# Tuning a minibinder against a clostridial FMN reductase-like protein

A tyrosine stands out from a helix on the target, an NADPH-dependent FMN reductase-like domain-containing protein from Clostridium. Around it, leucines and a methionine form an oily patch bordered by lysines. All structures and binding outcomes described here were computed, not measured.

Target sequence: MKKIVAIVGSPKPSESSVTASIVNSFLDLLVNKGKEIQSEVIVLSEKDVLPCKGCMLCSKNGSCPIDDDFIAIKKSMREADLLIFASPVHFNHVSSIFQNFIERSLIGLHTFDHIGKPFINFITTNGSGEKEADKYLTKIGLLFGAIKLGSVIKIDNDKFNEEDFNKLATKVNMILAGQKKLKPTLMNKLYFYSMKSIIKNNKKYFQYETKVWKERSWI

Starting binder: MEEMYLKIYNRLQYKDELTDEEIAELGELVYEYFKDDEEEFEEFLDVLDDDTAKLLRKLFNKEK

This is the structural model for those sequences.
Amino acid sequence: MKKIVAIVGSPKPSESSVTASIVNSFLDLLVNKGKEIQSEVIVLSEKDVLPCKGCMLCSKNGSCPIDDDFIAIKKSMREADLLIFASPVHFNHVSSIFQNFIERSLIGLHTFDHIGKPFINFITTNGSGEKEADKYLTKIGLLFGAIKLGSVIKIDNDKFNEEDFNKLATKVNMILAGQKKLKPTLMNKLYFYSMKSIIKNNKKYFQYETKVWKERSWI
Amino acid sequence: MEEMYLKIYNRLQYKDELTDEEIAELGELVYEYFKDDEEEFEEFLDVLDDDTAKLLRKLFNKEK
Repeated sequence: MKKIVAIVGSPKPSESSVTASIVNSFLDLLVNKGKEIQSEVIVLSEKDVLPCKGCMLCSKNGSCPIDDDFIAIKKSMREADLLIFASPVHFNHVSSIFQNFIERSLIGLHTFDHIGKPFINFITTNGSGEKEADKYLTKIGLLFGAIKLGSVIKIDNDKFNEEDFNKLATKVNMILAGQKKLKPTLMNKLYFYSMKSIIKNNKKYFQYETKVWKERSWI
Repeated sequence: MEEMYLKIYNRLQYKDELTDEEIAELGELVYEYFKDDEEEFEEFLDVLDDDTAKLLRKLFNKEK
């Protein structure tokens, strides 16, 4: 059984969210074509994820001390075989709700918690800013160590590429069925060695990261 | 290899501030990495901004 977890940064609940709707349409397409696929769509506005306080205790102890829904979301992502990062465009960026989730994820970015996992971005906009938001979420996926499969971008009702949508679903089904093997890209290697340099040169500041990187023989 | 990846990363982060020599070096490094797999090169370009992708494609073709 393969598991897909989608993180949706919609400020609206699932039933009113265009972003969640497109993610669900994609998942329905996958389930109809691929058997033994399970999905979880996490709409962040329906969860209690408090703002990061900037305390850096995660870098010291390995986890965020805030006891809220972020803990369950992190667990769901860890169990996933494929991640979806989905956001509407707000001010040429991801939504503030998605940005908050990212900030709570700091330690997972520093320790490459999703290394080798495929990920897909879903971006929705009523105008512009999709390239900037997609680039940002791509960076976040790369910092998790994940491998980008592609993006689905919806610009109002008139600018949606159904061919790319279906092509990506076919690629996902092949990967999840074991018919296509993923390997790290050059971009994955660039981000990995950049983080390696940062950790090696700042070990006192990144105590937990240093421990994990040593345990994994990365340093 | 580590040094190569860091050099490529740093050059991409500051591409608008590169000397002509640094640009040529970036082109050589990218060519050597992708010369045997142009499909992977195109996939790499797809995750870059348009101006950077255009620059790297030009440099790659020049090294051929």

The binder had 64 residues, so all higher numbers below belong to the target. Its first helix lay along target L190 and Y193, the tyrosine above, while its second and third helices met L186 and M187. Each trial was compared with the best design so far, the current lead.

## Trial 1: E2W/F44M

Binder E2 lay against target Y193 and formed a salt bridge with K196, while F44 rested on L186 and M187. Introducing E2W/F44M sharply lowered the predicted affinity. No reliable binding arrangement emerged. Losing the charge pair, the aromatic packing or both could have been responsible.

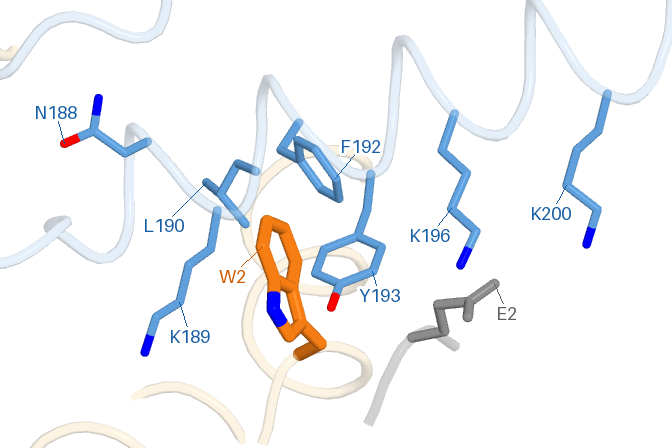
E2W overlaid on the earlier pose near target Y193, K196 and K200, with the old side chain gray, the new one orange and target residues blue. Dashes in these pictures mark polar contacts in a single prediction; the text goes by what most predictions agree on, which may be fewer bonds.

## Trial 2: M1D

M1, at the binder's N-terminus, had no stable contact with the target. For the M1D variant, the computed strength of binding grew, making it the current lead. D1 made no stable contact either, though F44 now reached target L190. An acidic residue may have favored the start of the helix or complemented the lysine-rich site from afar.

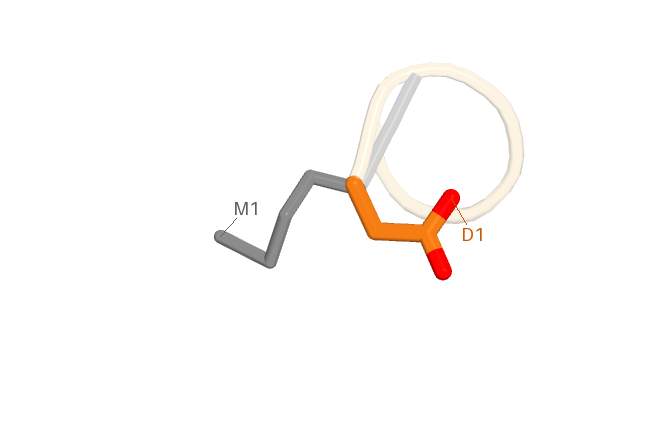
M1D, with no target residue close enough to draw.

## Trial 3: Y5N/L48H

Y5, in the first helix, nestled among target L186, K189, L190 and Y193. Loop residue L48 touched M187, and its backbone hydrogen-bonded to K135. Following Y5N/L48H, modelled binding was greatly reduced. The complex had no dependable structure, plausibly because both replacements brought more polar groups to an oily surface.

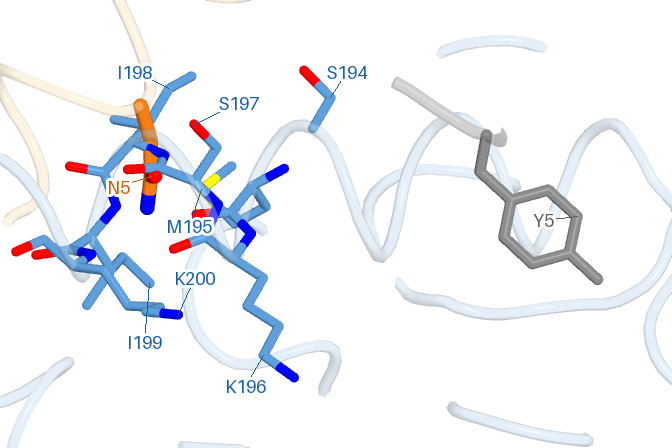
Y5N overlaid on the earlier pose, with target S194 through K200.

## Trial 4: Y5S

This time Y5, spanning target L186 to Y193, was changed alone. With Y5S, the binder was predicted to grip far worse. It found no convincing placement. Serine is probably too small to cover the surface that the ring had buried.

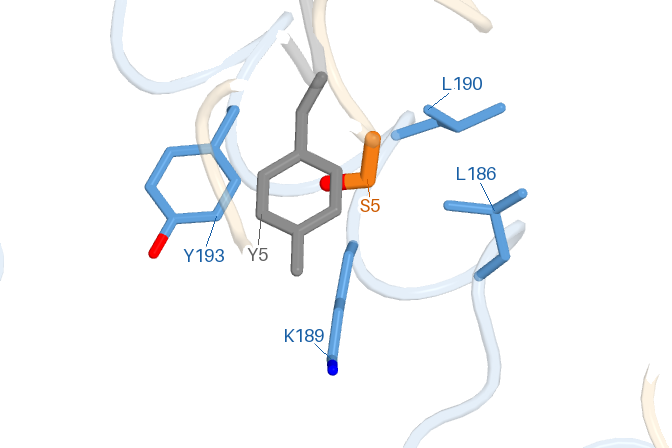
Y5S overlaid on the earlier pose beside target L186, K189, L190 and Y193.

## Trial 5: F34R

F34, in the second helix, leaned on target L186. In the calculations, F34R appeared to compromise binding severely. The binder's position became uncertain. Arginine likely suited neither the leucine nor the positively charged rim around it.

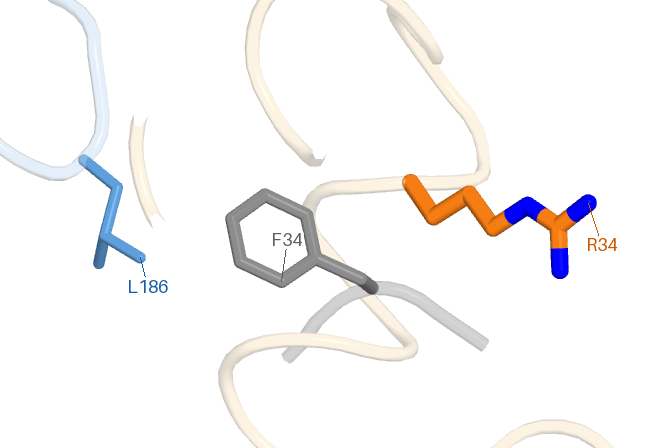
F34R beside target L186.

## Trial 6: D1M/D50E

Neither D1 nor D50, in the fourth helix, touched the target consistently in the current lead. Introducing D1M/D50E lowered the predicted affinity. E50 formed a salt bridge with target K131, M1 remained unengaged, and F44 lost L190. Undoing the earlier gain at position 1 may have outweighed the new charge pair.

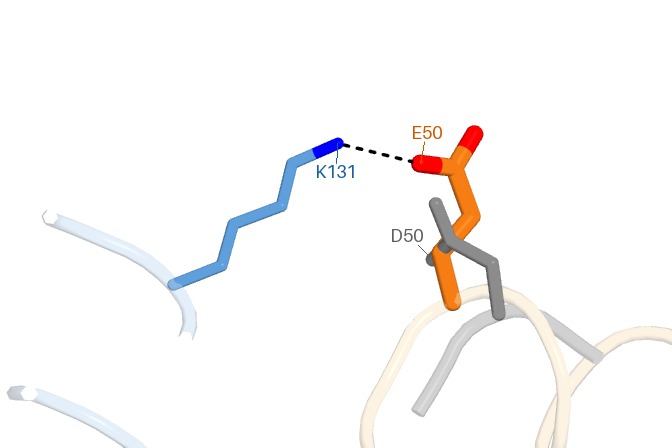
D50E beside target K131.

## Trial 7: Y9F/D49E

Y9, in the first helix, covered target L190, Y191 and S194, while loop residue D49 grazed K135. For the Y9F/D49E variant, the computed strength of binding shrank drastically. No trustworthy complex resulted. Removing a hydroxyl and lengthening an acid are modest changes, and the earlier contacts did not explain so large a loss.

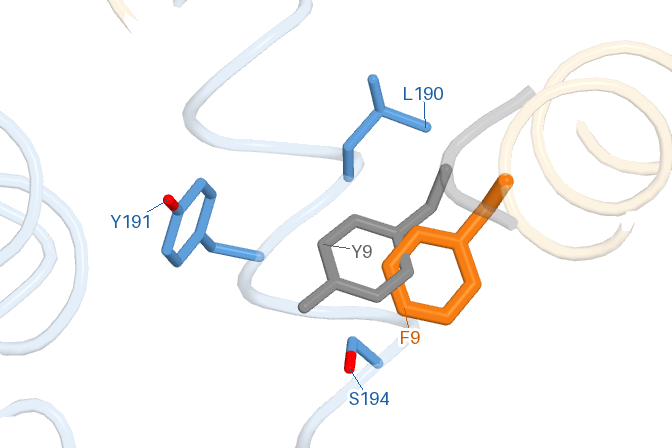
Y9F beside target L190, Y191 and S194.

## Trial 8: Y5F/Y9F

Binder Y5 and Y9 flanked target L190, reaching toward K189 and S194 respectively. Following Y5F/Y9F, modelled binding was much reduced. The docking was unresolved. Both rings remained, which suggested that at least one hydroxyl mattered, perhaps by suiting the polar edge of the patch.

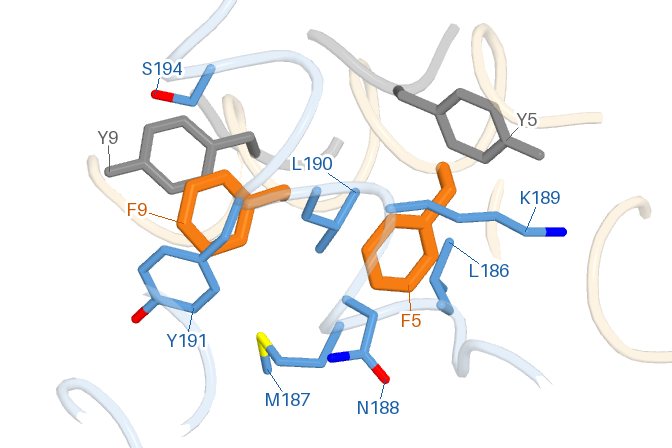
Y5F/Y9F overlaid on the earlier pose, with target L186 through Y191 and S194.

## Trial 9: L12I/E40A

L12, in the first helix, brushed target L190, and E40, in the third, brushed K183. With L12I/E40A, the binder was expected to hold on far less well. It had no well-defined bound position. Such faint contacts offered little explanation, though isoleucine's branching could have disturbed the binder's own packing.

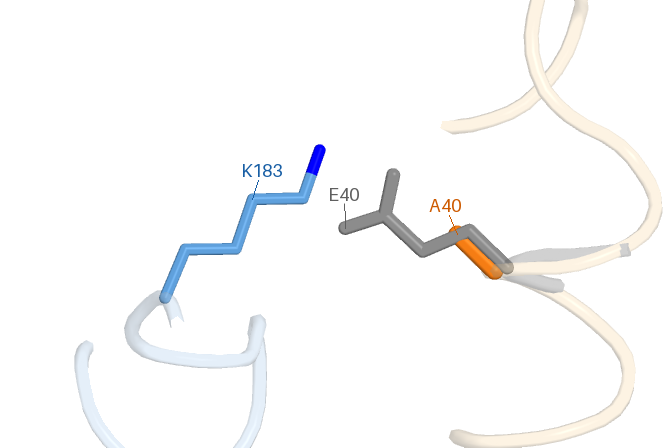
E40A overlaid on the earlier pose near target K183.

## Trial 10: E2Q/Y33M

E2 paired with target K196, while Y33, in the second helix, lay on L186 and hydrogen-bonded to K189. E2Q/Y33M appeared to weaken predicted binding drastically. No credible arrangement was found. Glutamine lacks the charge and methionine the hydroxyl, so either lost link to a lysine might have mattered.

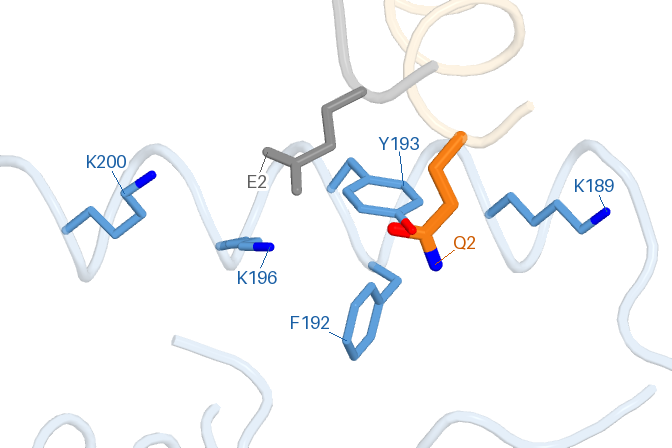
E2Q overlaid on the earlier pose near target Y193, K196 and K200.

## Trial 11: F44Y/D46E

In the third helix, F44 sat against target L186, M187 and L190, and D46 skimmed K135. Introducing F44Y/D46E cut the predicted affinity steeply. The interface could not be placed with confidence. A hydroxyl may have been costly among those nonpolar side chains, although D46E could also have contributed.

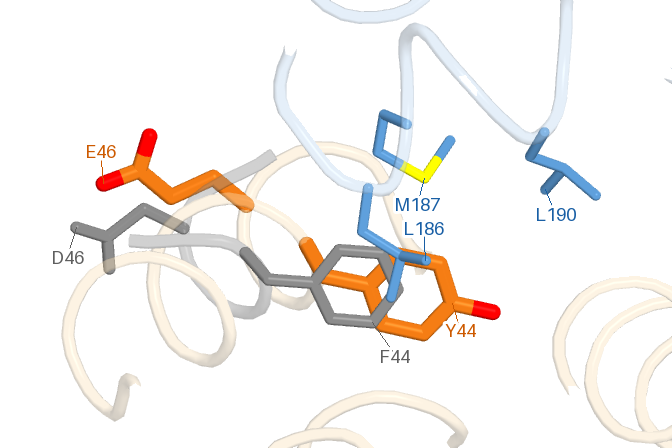
F44Y/D46E with target L186, M187 and L190.

## Trial 12: Y5F/D49E

Y5 bridged the stretch from target L186 to Y193, and D49 lightly touched K135. For the Y5F/D49E variant, the computed strength of binding fell a long way. The bound geometry was unreliable. Each change had already appeared in another unfavorable pair, but neither had been tested alone, so the cause stayed open.

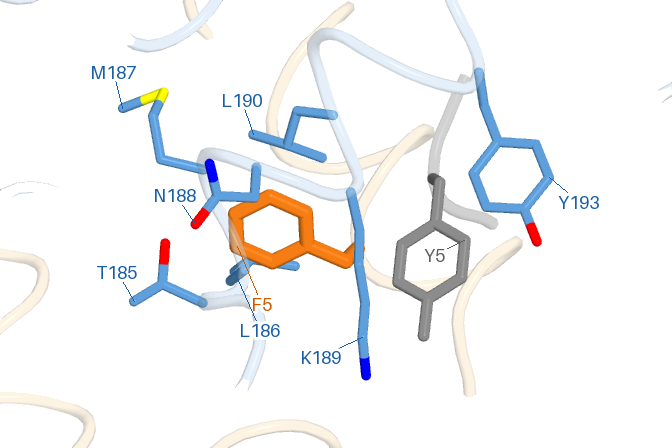
Y5F overlaid on the earlier pose, with target T185 through L190 and Y193.

## Trial 13: L6N/I8L

In the first helix, L6 met target Y193 and S197, and I8 met L190. Following L6N/I8L, modelled binding was heavily reduced. No clear binding mode remained. Asparagine is more polar and less helix-friendly than leucine, making it a plausible cause, though reshaping position 8 may have hurt too.

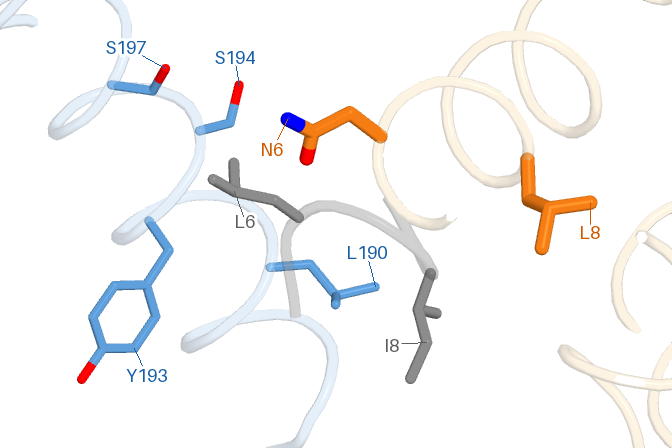
L6N/I8L overlaid on the earlier pose beside target L190, Y193, S194 and S197.

## Trial 14: I23K/V47Y

I23, in the second helix, had no lasting target contact, while V47, in the third, touched M187. With I23K/V47Y, the binder was predicted to grip better, and it became the current lead. K23 stayed unengaged, but Y47 kept M187 and extended to target T138 and L142. The larger ring probably helped by covering a neighboring helix, although its effect was not isolated.

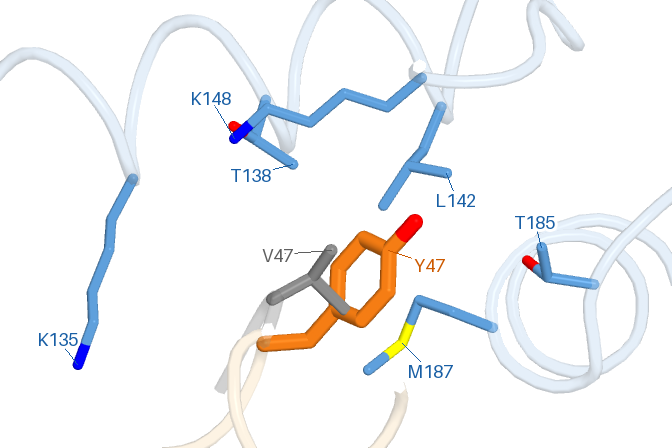
V47Y with target residues including T138, L142 and M187.

## Trial 15: Y33K

Y33 rested on target L186 and hydrogen-bonded to K189. In the models, Y33K appeared to impair binding badly. K33 still touched L186 but placed its positive charge near K189, and a salt bridge the current lead had between E2 and target K200 disappeared. Trading a hydrogen bond for repulsion was the likely cause.

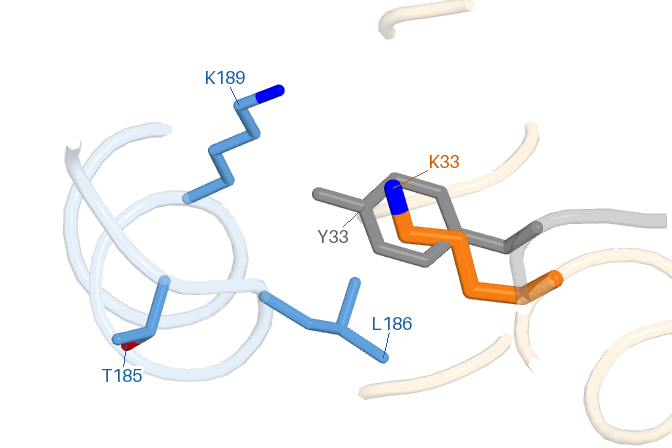
Y33K beside target T185, L186 and K189.

## Trial 16: Y5I/Y47V

Y5 now hydrogen-bonded to target K189 besides making its usual contacts, and Y47 spanned T138, L142 and M187. Introducing Y5I/Y47V greatly lowered the predicted affinity. I5 lost L186 and the hydrogen bond, and V47 lost L142. Although L48 settled onto M187, E2 loosened from K196 and K200, and L6 left S197. The smaller side chains seemingly eroded both ends of the interface.

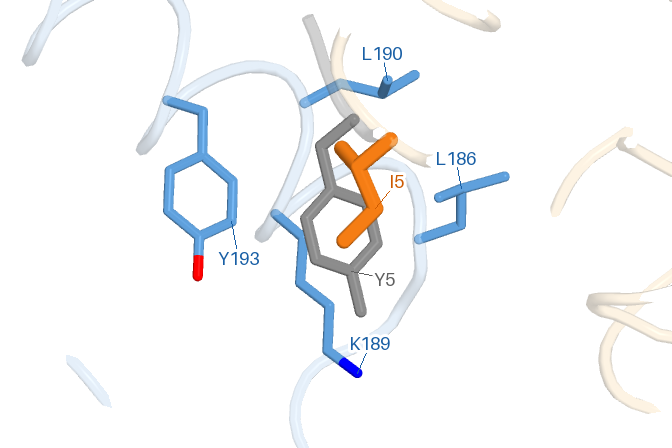
Y5I beside target L186, K189, L190 and Y193.

## Trial 17: I8K/F34Q

Binder I8 and F34 contacted target L190 and L186 respectively. For the I8K/F34Q variant, the computed strength of binding dropped sharply. The model gave no secure placement. Both changes put polar groups against leucines, probably a poor match, as with F34R.

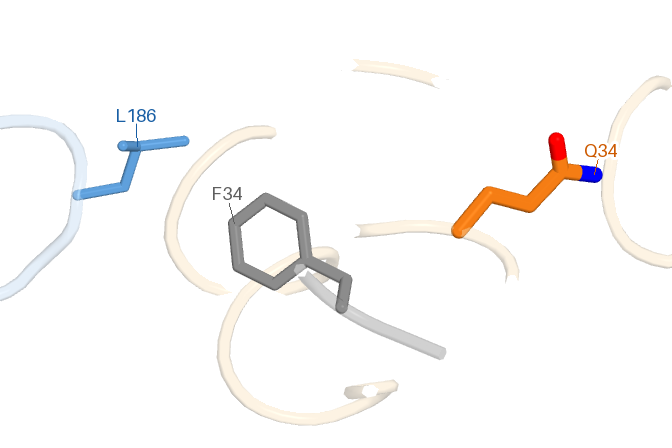
F34Q overlaid on the earlier pose beside target L186.

## Trial 18: R11Y/L48F

R11, in the first helix, had no persistent target contact, and L48 only grazed K135 and M187. Following R11Y/L48F, modelled binding was enhanced, and both changes were kept. Y11 remained unengaged and F48 merely brushed M187, while Y5 lost its hydrogen bond to K189 and F44 lost L190. These contacts did not explain the gain, though removing a positive charge or improving internal packing might have.

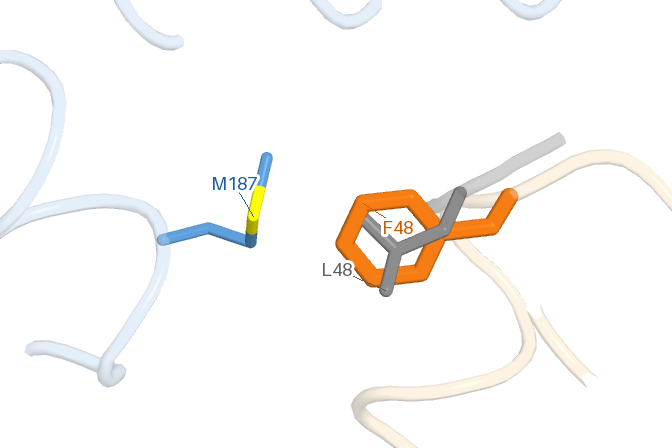
L48F beside target M187.

## What this target wants from a binder

The best design carried M1D/R11Y/I23K/V47Y/L48F. It was predicted to bind far better than the starting binder, with a confidently modelled interface.

Final binder: DEEMYLKIYNYLQYKDELTDEEKAELGELVYEYFKDDEEEFEEFLDYFDDDTAKLLRKLFNKEK

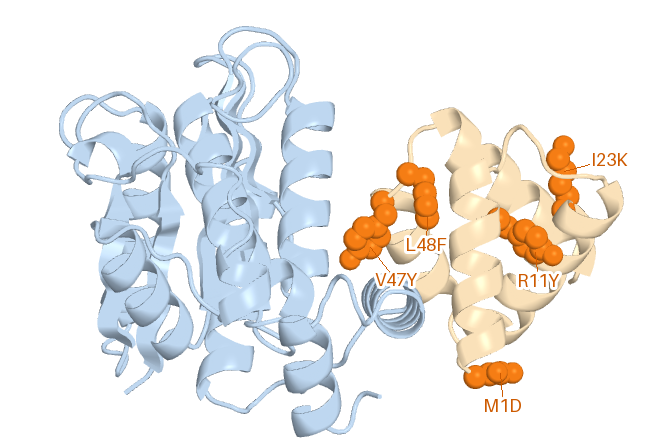
The final complex, with the target pale blue, the binder pale orange and side chains that differ from the start as orange spheres.

The predictions favored nonpolar cover for target L186, M187, L190 and Y193, supplied by binder L6, I8, F34 and F44 and the rings of Y5 and Y9. At the rim, they favored acidic E2 near K196 and the Y33 hydroxyl near K189. Tyrosine at position 47 extended the interface to T138 and L142. Single changes supported Y5, Y33, F34 and an aspartate at position 1, whereas the other preferences came from paired changes and were less certain.

The models argued against shrinking Y5, placing polar groups on the leucines and bringing positive charge close to the target's lysines. Even conservative pairs of changes fared poorly. Every predicted gain left the central contact residues in place and altered the edge of the interface or positions beyond it.